# Changing an antibody Fv against a carboxymuconolactone decarboxylase-like protein

The target is a carboxymuconolactone decarboxylase-like domain-containing protein.

Target sequence: MQSERYQAGAAKFEEVYPRKASEEPEEFERMAMENLFSDYWSREGLSTRDRRLLILGIVAAQGNDAILKLQFSAGIAKGDLNESDLTEIPIFVSQYAGFPLSVVANTAARKVRDGLSD

Starting Fv, numbered sequentially along each chain: VH: QVQLVQSGAEVKKPGASVKVSCKASGYTFTDYYMHWVRQAPGQGLEWIGYISPYNGETYYNQKFKNRVTMTRDTSTSTAYMELSRLRSEDTAVYYCARNLFKKNRLGGPFGIWGQGTTLTVSS VL: DIQMTQSPSSLSASVGDRVTITCKASQSLEDYYFYPLNWYQQKPGKAPKLLIYAATSLQSGVPSRFSGSGSGTDFTLTISPVQAEDFATYYCQQIRSRNPTFGAGTKLELK

In silico complex, binder last:
């Protein structure tokens, strides 16, 4: 049985992502549940959507294709993003991250959108 | 108090048509796709199709494509499903169902359901 | 079309039991890091009620004694402990494809 902090973090994690938290966490996963999700994701003042949009902006500027797809897919599955967001987010990011990085974001969004349409 | 209220039970003969209504209240009608699902007596659930209330776009299960028409009236927040050339195997309860999430055409998850409309097709 | 095979077709349980209902898809349901697989409860004469979406996400207002798990083609709904109000028929649904399909249902009966 995991700590109360772990259980609280796991509950928040499962609210943000369509996955169960590990029942046998490695140290990295335990730290994520007990700190990132239990404390930072659980603060008042920003919604799950707000925080996901912040992450998408950061990750788009880094050009991380895998995490972009993860966030777009999770947002759709959990309902804090919709199909319009998959179009609009890369368009907006292009004005701050530059066009080459926005192409990575748009490609990631298109892949997720195409999966919804198949 | 999100609510979907459907029209009453129908009894039809083979070859006829039926039009079922589904009136939405408690939310912005044009923000959510409306789906139709049926359930024959003692059987499971079968998806029929959807309509976008925003622009009227429809997509139908191929099984029903030639016999079903979905429409909506945004001024009354009402969706309609019409099934033609009825057969005895069309006897079922017909549900309208709204996607849980805004602007999502996926055939679920369905968090809001109408009460169902019973259709009996017999000679 | 993706076929959903649900088992068992029925089962009997007592209040307090742990029950498991399974659902198998004819192909993988994975869609970019999630599984679009939903679970519904239906009581006689009533519309279905959403319990679980995206394989593991508990719908608002649903008791935590319901849980969903699985990946790939194999998915499970677990009820533990079973309560008197849980005797009903349960359906899985895939929404991975443009033609959503349901399992045939599992009837949970009081022993």

All structures here come from a model, and the effects on binding are predicted from them, not measured.

Step 1. Under heavy-chain R105F + L106G, predicted binding is far worse. In the starting CDR-H3, Arg105 forms a salt bridge with target Glu83, and Leu106 rests against target Leu116. Phenylalanine cannot pair with a carboxylate and glycine has no side chain to bury, so either loss could matter. The variant has no reliable pose, and the starting design remains the parent sequence.

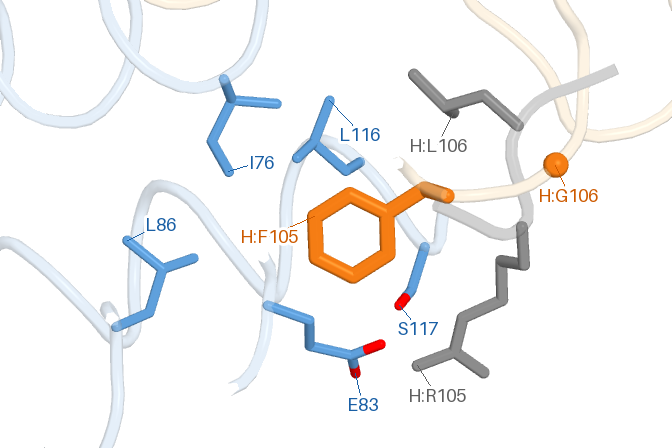
Heavy-chain R105F + L106G near target Glu83 and Leu116, with old side chains in gray, new ones in orange and target residues in blue. Only one of the repeated predictions is pictured each time, with dashes for its possible hydrogen bonds; some don't hold up in repeat predictions, and the text doesn't count them.

Step 2. Light-chain F34Q + S57E pushes predicted binding sharply downward. Phe34 in CDR-L1 lies against target Pro18, Ser73 and Ala77, while Ser57 in CDR-L2 hydrogen-bonds to target Lys78. Glutamine may be too polar for the ring's patch, and any attraction between glutamate and lysine fails to rescue the pair. The model cannot place the variant with confidence.

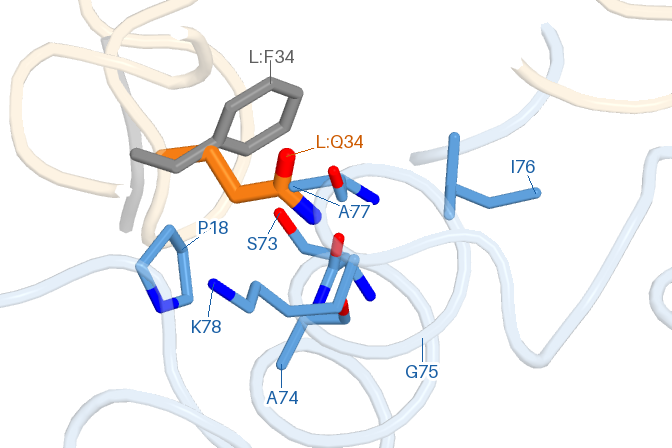
Light-chain F34Q laid onto the parent's pose, with target Pro18, Ser73 and Ala77.

Step 3. For light-chain Y33N + F34L, the predicted effect is strongly unfavorable. Two adjacent CDR-L1 rings go at once: Tyr33, which contacts target Arg19 and Leu70, and Phe34. Leucine keeps position 34 hydrophobic, but both replacements are smaller and presumably cover less surface. With no dependable pose, their contacts are unknown.

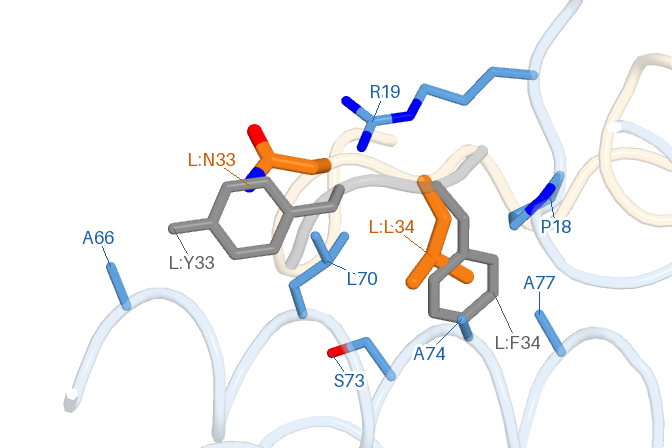
Light-chain Y33N + F34L beside target Pro18, Arg19, Leu70 and Ala77.

Step 4. Heavy-chain K103R + light-chain F34Y is predicted to improve binding greatly. Arg103 lies against target Asn82 as the lysine did, and Tyr34 keeps target Pro18 and Ala77 while giving up the packing with Ser73. The gains appear elsewhere: heavy-chain Asn104 hydrogen-bonds to the backbone of target Ile76, and heavy-chain Leu106 reaches target Glu83. These conservative changes may let CDR-H3 settle better, though neither can be credited alone. Both enter the parent sequence.

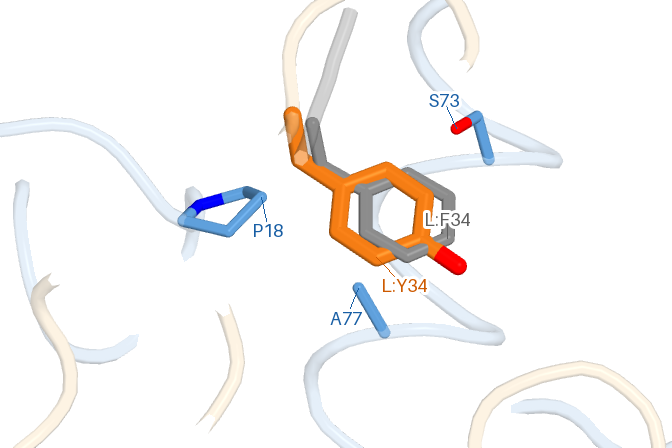
Light-chain F34Y with target Pro18, Ser73 and Ala77.

Step 5. Light-chain Y32S + Y34S renders the Fv a much weaker binder in the model. Tyr32 spans target Lys69, Lys111 and Val112, whereas Ser32 only grazes target Ser73 and Val112. Ser34 keeps target Pro18 but loses Ala77, and both heavy-chain gains from step 4 vanish. Ser34 and the light-chain Tyr33 backbone do form hydrogen bonds to target Ser73, but these apparently cannot repay the lost packing.

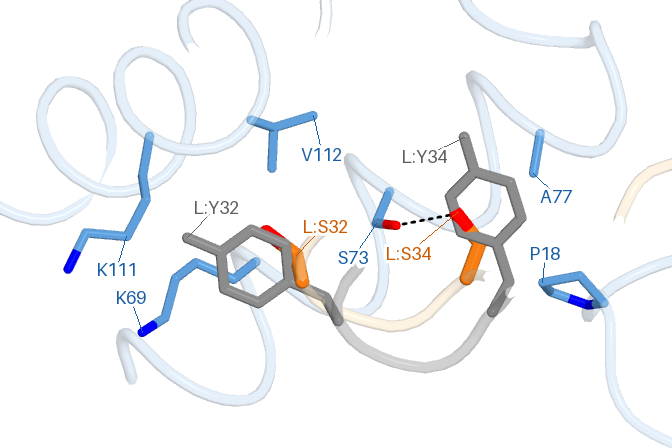
Light-chain Y32S + Y34S among target Pro18, Lys69, Ser73, Ala77, Lys111 and Val112.

Step 6. Under light-chain Y34M + S97L, computed binding is much worse. Methionine puts a flexible chain where a flat ring meets target Pro18 and Ala77. In CDR-L3, Ser97 only brushes target Leu116, Ser117 and Asp118, a partly polar stretch that may not suit leucine. No trustworthy pose emerges to test either idea.

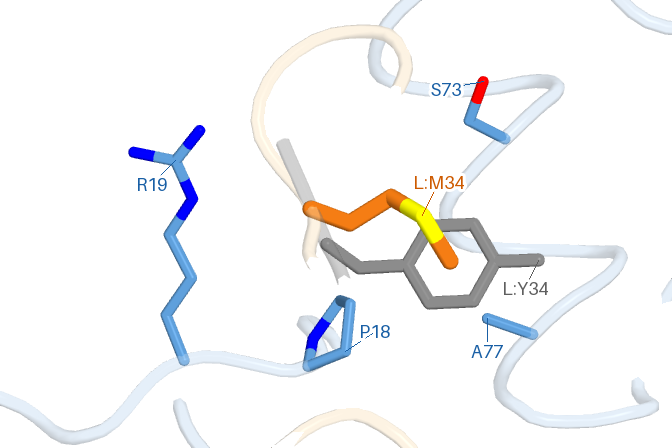
Light-chain Y34M near target Pro18, Arg19, Ser73 and Ala77.

Step 7. Heavy-chain R105K + light-chain Y33F pushes modelled binding steeply downward. The local contacts do not explain this: Lys105 retains the salt bridge to target Glu83, and Phe33 keeps target Arg19 and Leu70 while adding Tyr17 and Pro18. However, position 105 loses its backbone hydrogen bond to Glu83, and the heavy-chain gains from step 4 disappear again. A small shift of CDR-H3 may be responsible, even with the charge preserved.

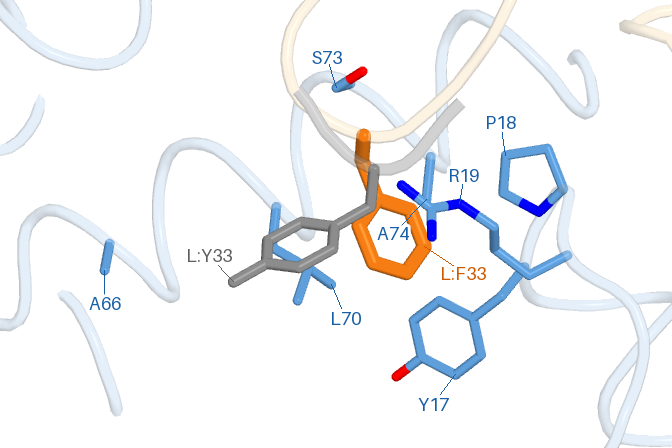
Light-chain Y33F with target Tyr17, Pro18, Arg19 and Leu70.

Step 8. For heavy-chain R103V + N104Q, the computed effect is highly unfavorable. In the parent sequence, Arg103 contacts target Asn82, and Asn104 bonds to the backbone of target Ile76. Valine has much less reach than arginine, and glutamine carries its amide one carbon farther out, which could spoil the hydrogen bond. The variant's placement is too uncertain to confirm this.

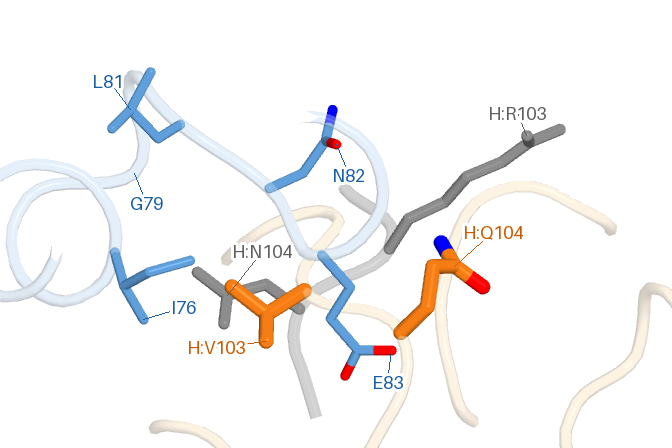
Heavy-chain R103V + N104Q laid onto the parent's pose, with target Ile76, Gly79 and Asn82.

Step 9. Heavy-chain R103G + L106G is expected to impair binding severely. Leu106 nestles among target Ile76, Glu83, Arg113 and Leu116, but Gly106 hardly reaches Glu83 and Leu116. Gly103 likewise keeps only faint contact around target Asn82, and heavy-chain Asn104 loses its hydrogen bond. Besides removing packing surface, the glycines probably make the loop more flexible and so costlier to hold in place.

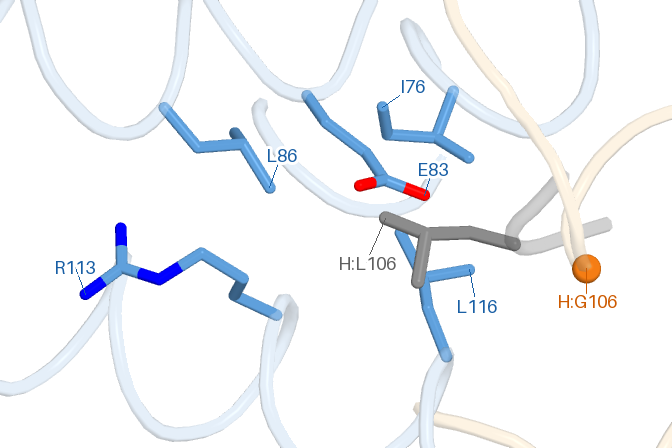
Heavy-chain L106G amid target Ile76, Glu83, Arg113 and Leu116.

Step 10. Light-chain T56Q + S57Q renders the Fv far less potent in predicted binding. These small CDR-L2 residues sit close to the target, Thr56 against its Lys20 and Ser57 hydrogen-bonded to its Lys78. Glutamine can also form hydrogen bonds, so its extra length is a plausible problem, although the model settles on no clear pose.

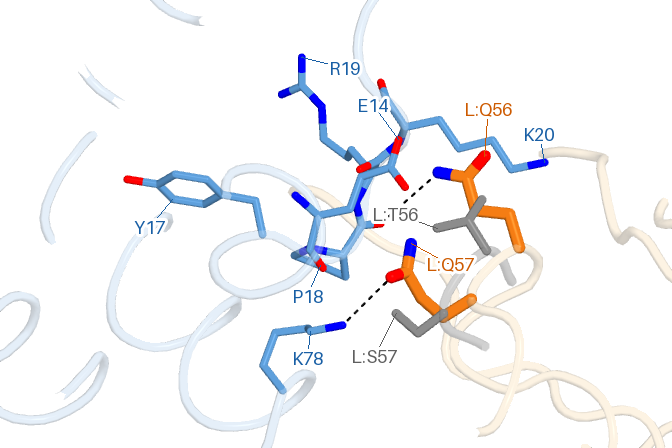
Light-chain T56Q + S57Q near target Pro18, Lys20 and Lys78.

Step 11. Under heavy-chain R103L + light-chain Y34G, modelled binding is far worse. Both positions changed in step 4 are involved. Leucine sets a purely nonpolar side chain where arginine meets target Asn82, and glycine deletes the ring that covers target Pro18 and Ala77. Either could account for the result, and the new contacts cannot be assigned reliably.

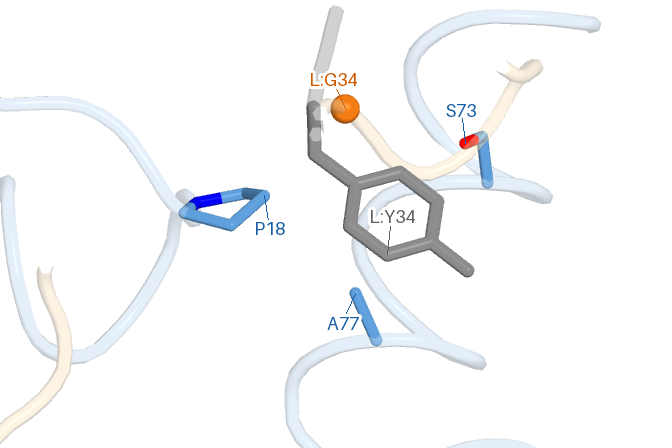
Light-chain Y34G laid onto the parent's pose, with target Pro18, Ser73 and Ala77.

Step 12. Light-chain Y32P + R96P pushes predicted binding downward. Pro32 makes no lasting contact in place of the tyrosine's packing with target Lys69, Lys111 and Val112. In CDR-L3, Arg96 hydrogen-bonds to the backbone of target Gly115, whereas Pro96 merely skims that region. Light-chain Asp31 also loses its backbone hydrogen bond to target Ser73, suggesting that proline's constrained backbone disturbs its neighbors.

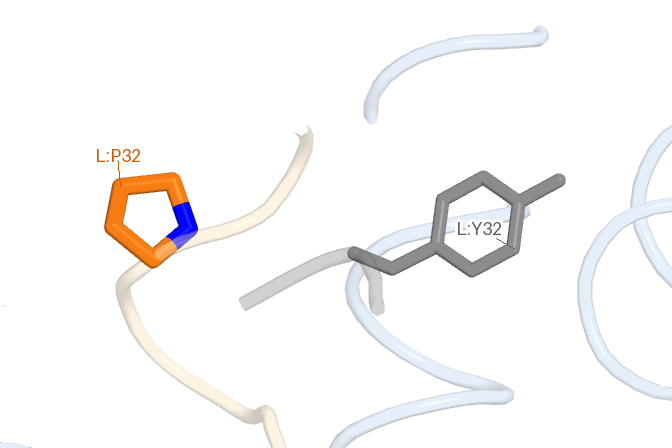
Light-chain Y32P, with the parent laid onto the new pose and no target residue close enough to be drawn.

Step 13. For heavy-chain L106V + light-chain S57D, the expected effect on binding is very unfavorable. Valine is hydrophobic but may be too short to fill leucine's place between target Ile76 and Leu116. Aspartate looks like a natural partner for target Lys78, yet, as in step 2, a variant with an acid at position 57 has no convincing pose. Each acid comes with a second change, so the case against it is only suggestive.

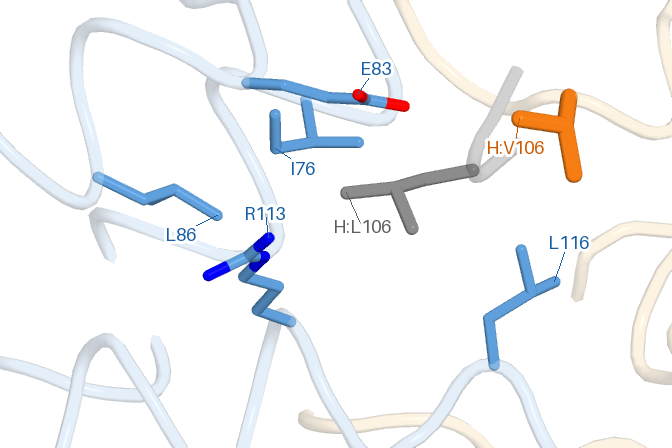
Heavy-chain L106V laid onto the parent's pose, with target Ile76, Glu83, Arg113 and Leu116.

Step 14. Light-chain Y33L + R98Y is predicted to impair binding greatly. Leucine replaces the ring lying against target Arg19 and Leu70, while tyrosine removes the CDR-L3 charge that pairs with target Asp118 in the parent sequence. Lost packing and a lost salt bridge are both reasonable explanations, but the variant's pose is unresolved.

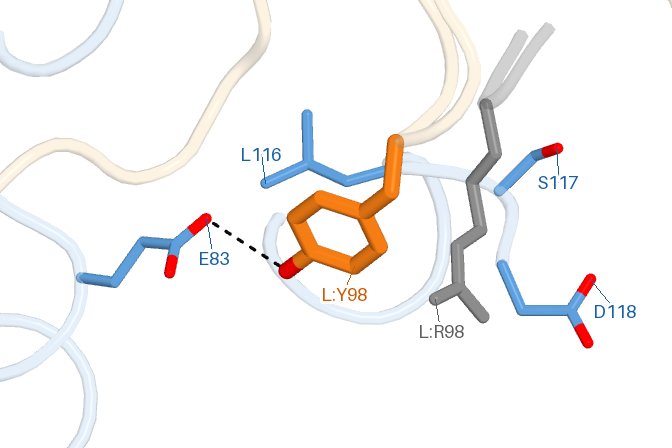
Light-chain R98Y beside target Leu116, Ser117 and Asp118.

Step 15. Heavy-chain Y54K + light-chain D31V renders the Fv a far stronger predicted binder. Asp31 contributes a backbone hydrogen bond to target Ser73, whereas Val31 packs against target Val112, Gly115 and Leu116, a nonpolar patch better suited to valine than to a carboxylate. The light-chain Tyr33 backbone now bonds to Ser73, and light-chain Tyr34 trades target Pro18 for Ser73 and Ile76. Position 54 in CDR-H2 has no stable target contact before or after. The contacts therefore point toward valine, though an indirect role for lysine cannot be excluded. Both changes join the parent sequence.

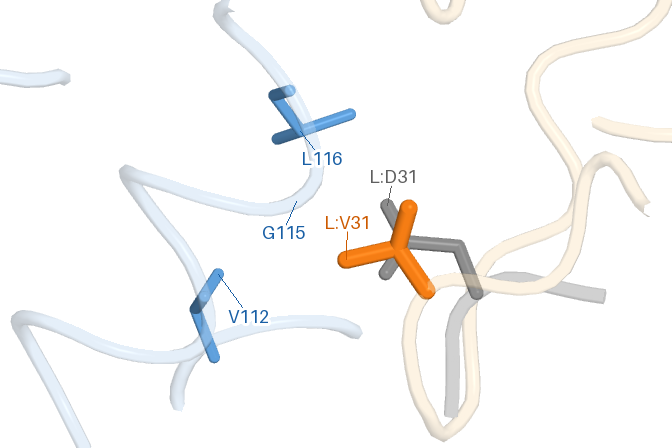
Light-chain D31V with target Val112, Gly115 and Leu116.

Step 16. Under heavy-chain F101L + R105K, predicted binding is much worse. Phe101 covers target Lys78 and Gly79, but Leu101 reaches only Gly79. Arg105 forms its salt bridge with target Glu83 despite the nearby positive charge of target Arg113, while Lys105 scarcely meets Glu83. Heavy-chain Leu106 and light-chain Val31 and Tyr34 also lose packing with target Glu83, Val112 and Ile76, respectively. Tyr34 regains target Pro18 and light-chain Arg96 pairs with target Asp118, evidently without making up the difference.

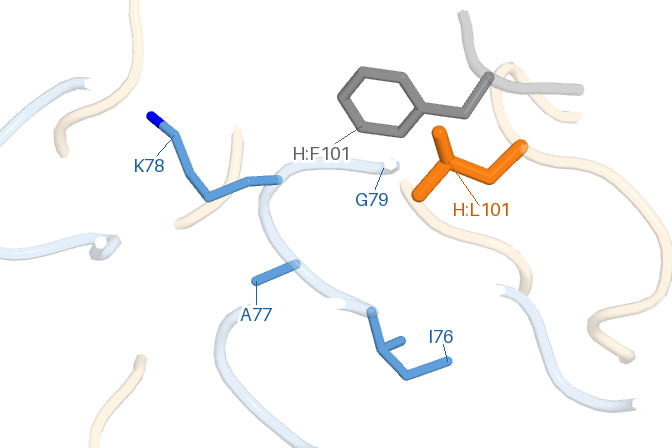
Heavy-chain F101L near target Lys78 and Gly79.

The best design overall carries heavy-chain Y54K + K103R and light-chain D31V + F34Y. Its predicted binding is far better than that of the starting Fv, and its interface is modelled with confidence.

Final sequence: VH: QVQLVQSGAEVKKPGASVKVSCKASGYTFTDYYMHWVRQAPGQGLEWIGYISPKNGETYYNQKFKNRVTMTRDTSTSTAYMELSRLRSEDTAVYYCARNLFKRNRLGGPFGIWGQGTTLTVSS VL: DIQMTQSPSSLSASVGDRVTITCKASQSLEVYYYYPLNWYQQKPGKAPKLLIYAATSLQSGVPSRFSGSGSGTDFTLTISPVQAEDFATYYCQQIRSRNPTFGAGTKLELK

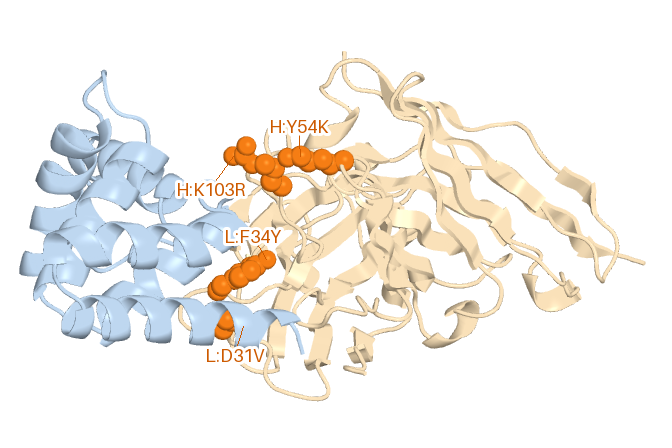
The whole final complex, with the target in pale blue, the binder in pale orange and side chains that differ from the start as orange spheres.

The predictions favor a binder that grips this target mainly through CDR-L1 and CDR-H3. In the light chain, that means a compact hydrophobic residue at 31, facing target Val112, Gly115 and Leu116, followed by aromatic rings. Tyr32 covers target Lys69, Lys111 and Val112, Tyr33 covers target Arg19 and Leu70, and Tyr34 lies along target Ser73, Ile76 and Ala77. Support comes from small hydroxyl side chains at light-chain 56 and 57, near target Lys20 and Lys78, and from arginines at 96 and 98, near target Gly115 and Ser117.

In the heavy chain, the predictions favor phenylalanine at 101 over target Lys78 and Gly79, arginine at 103 against target Asn82, arginine at 105 paired with target Glu83, and leucine at 106 reaching target Leu116.

They argue against trading the CDR-L1 rings for small or flexible side chains, putting glycine or proline at contact positions, lengthening or acidifying the CDR-L2 contacts, and treating lysine as equivalent to arginine at heavy-chain 105. Because every change is tested alongside another, these preferences for individual positions remain inferences. Taken together, they favor adding nonpolar packing where the target offers it while preserving the rings and arginines already in contact.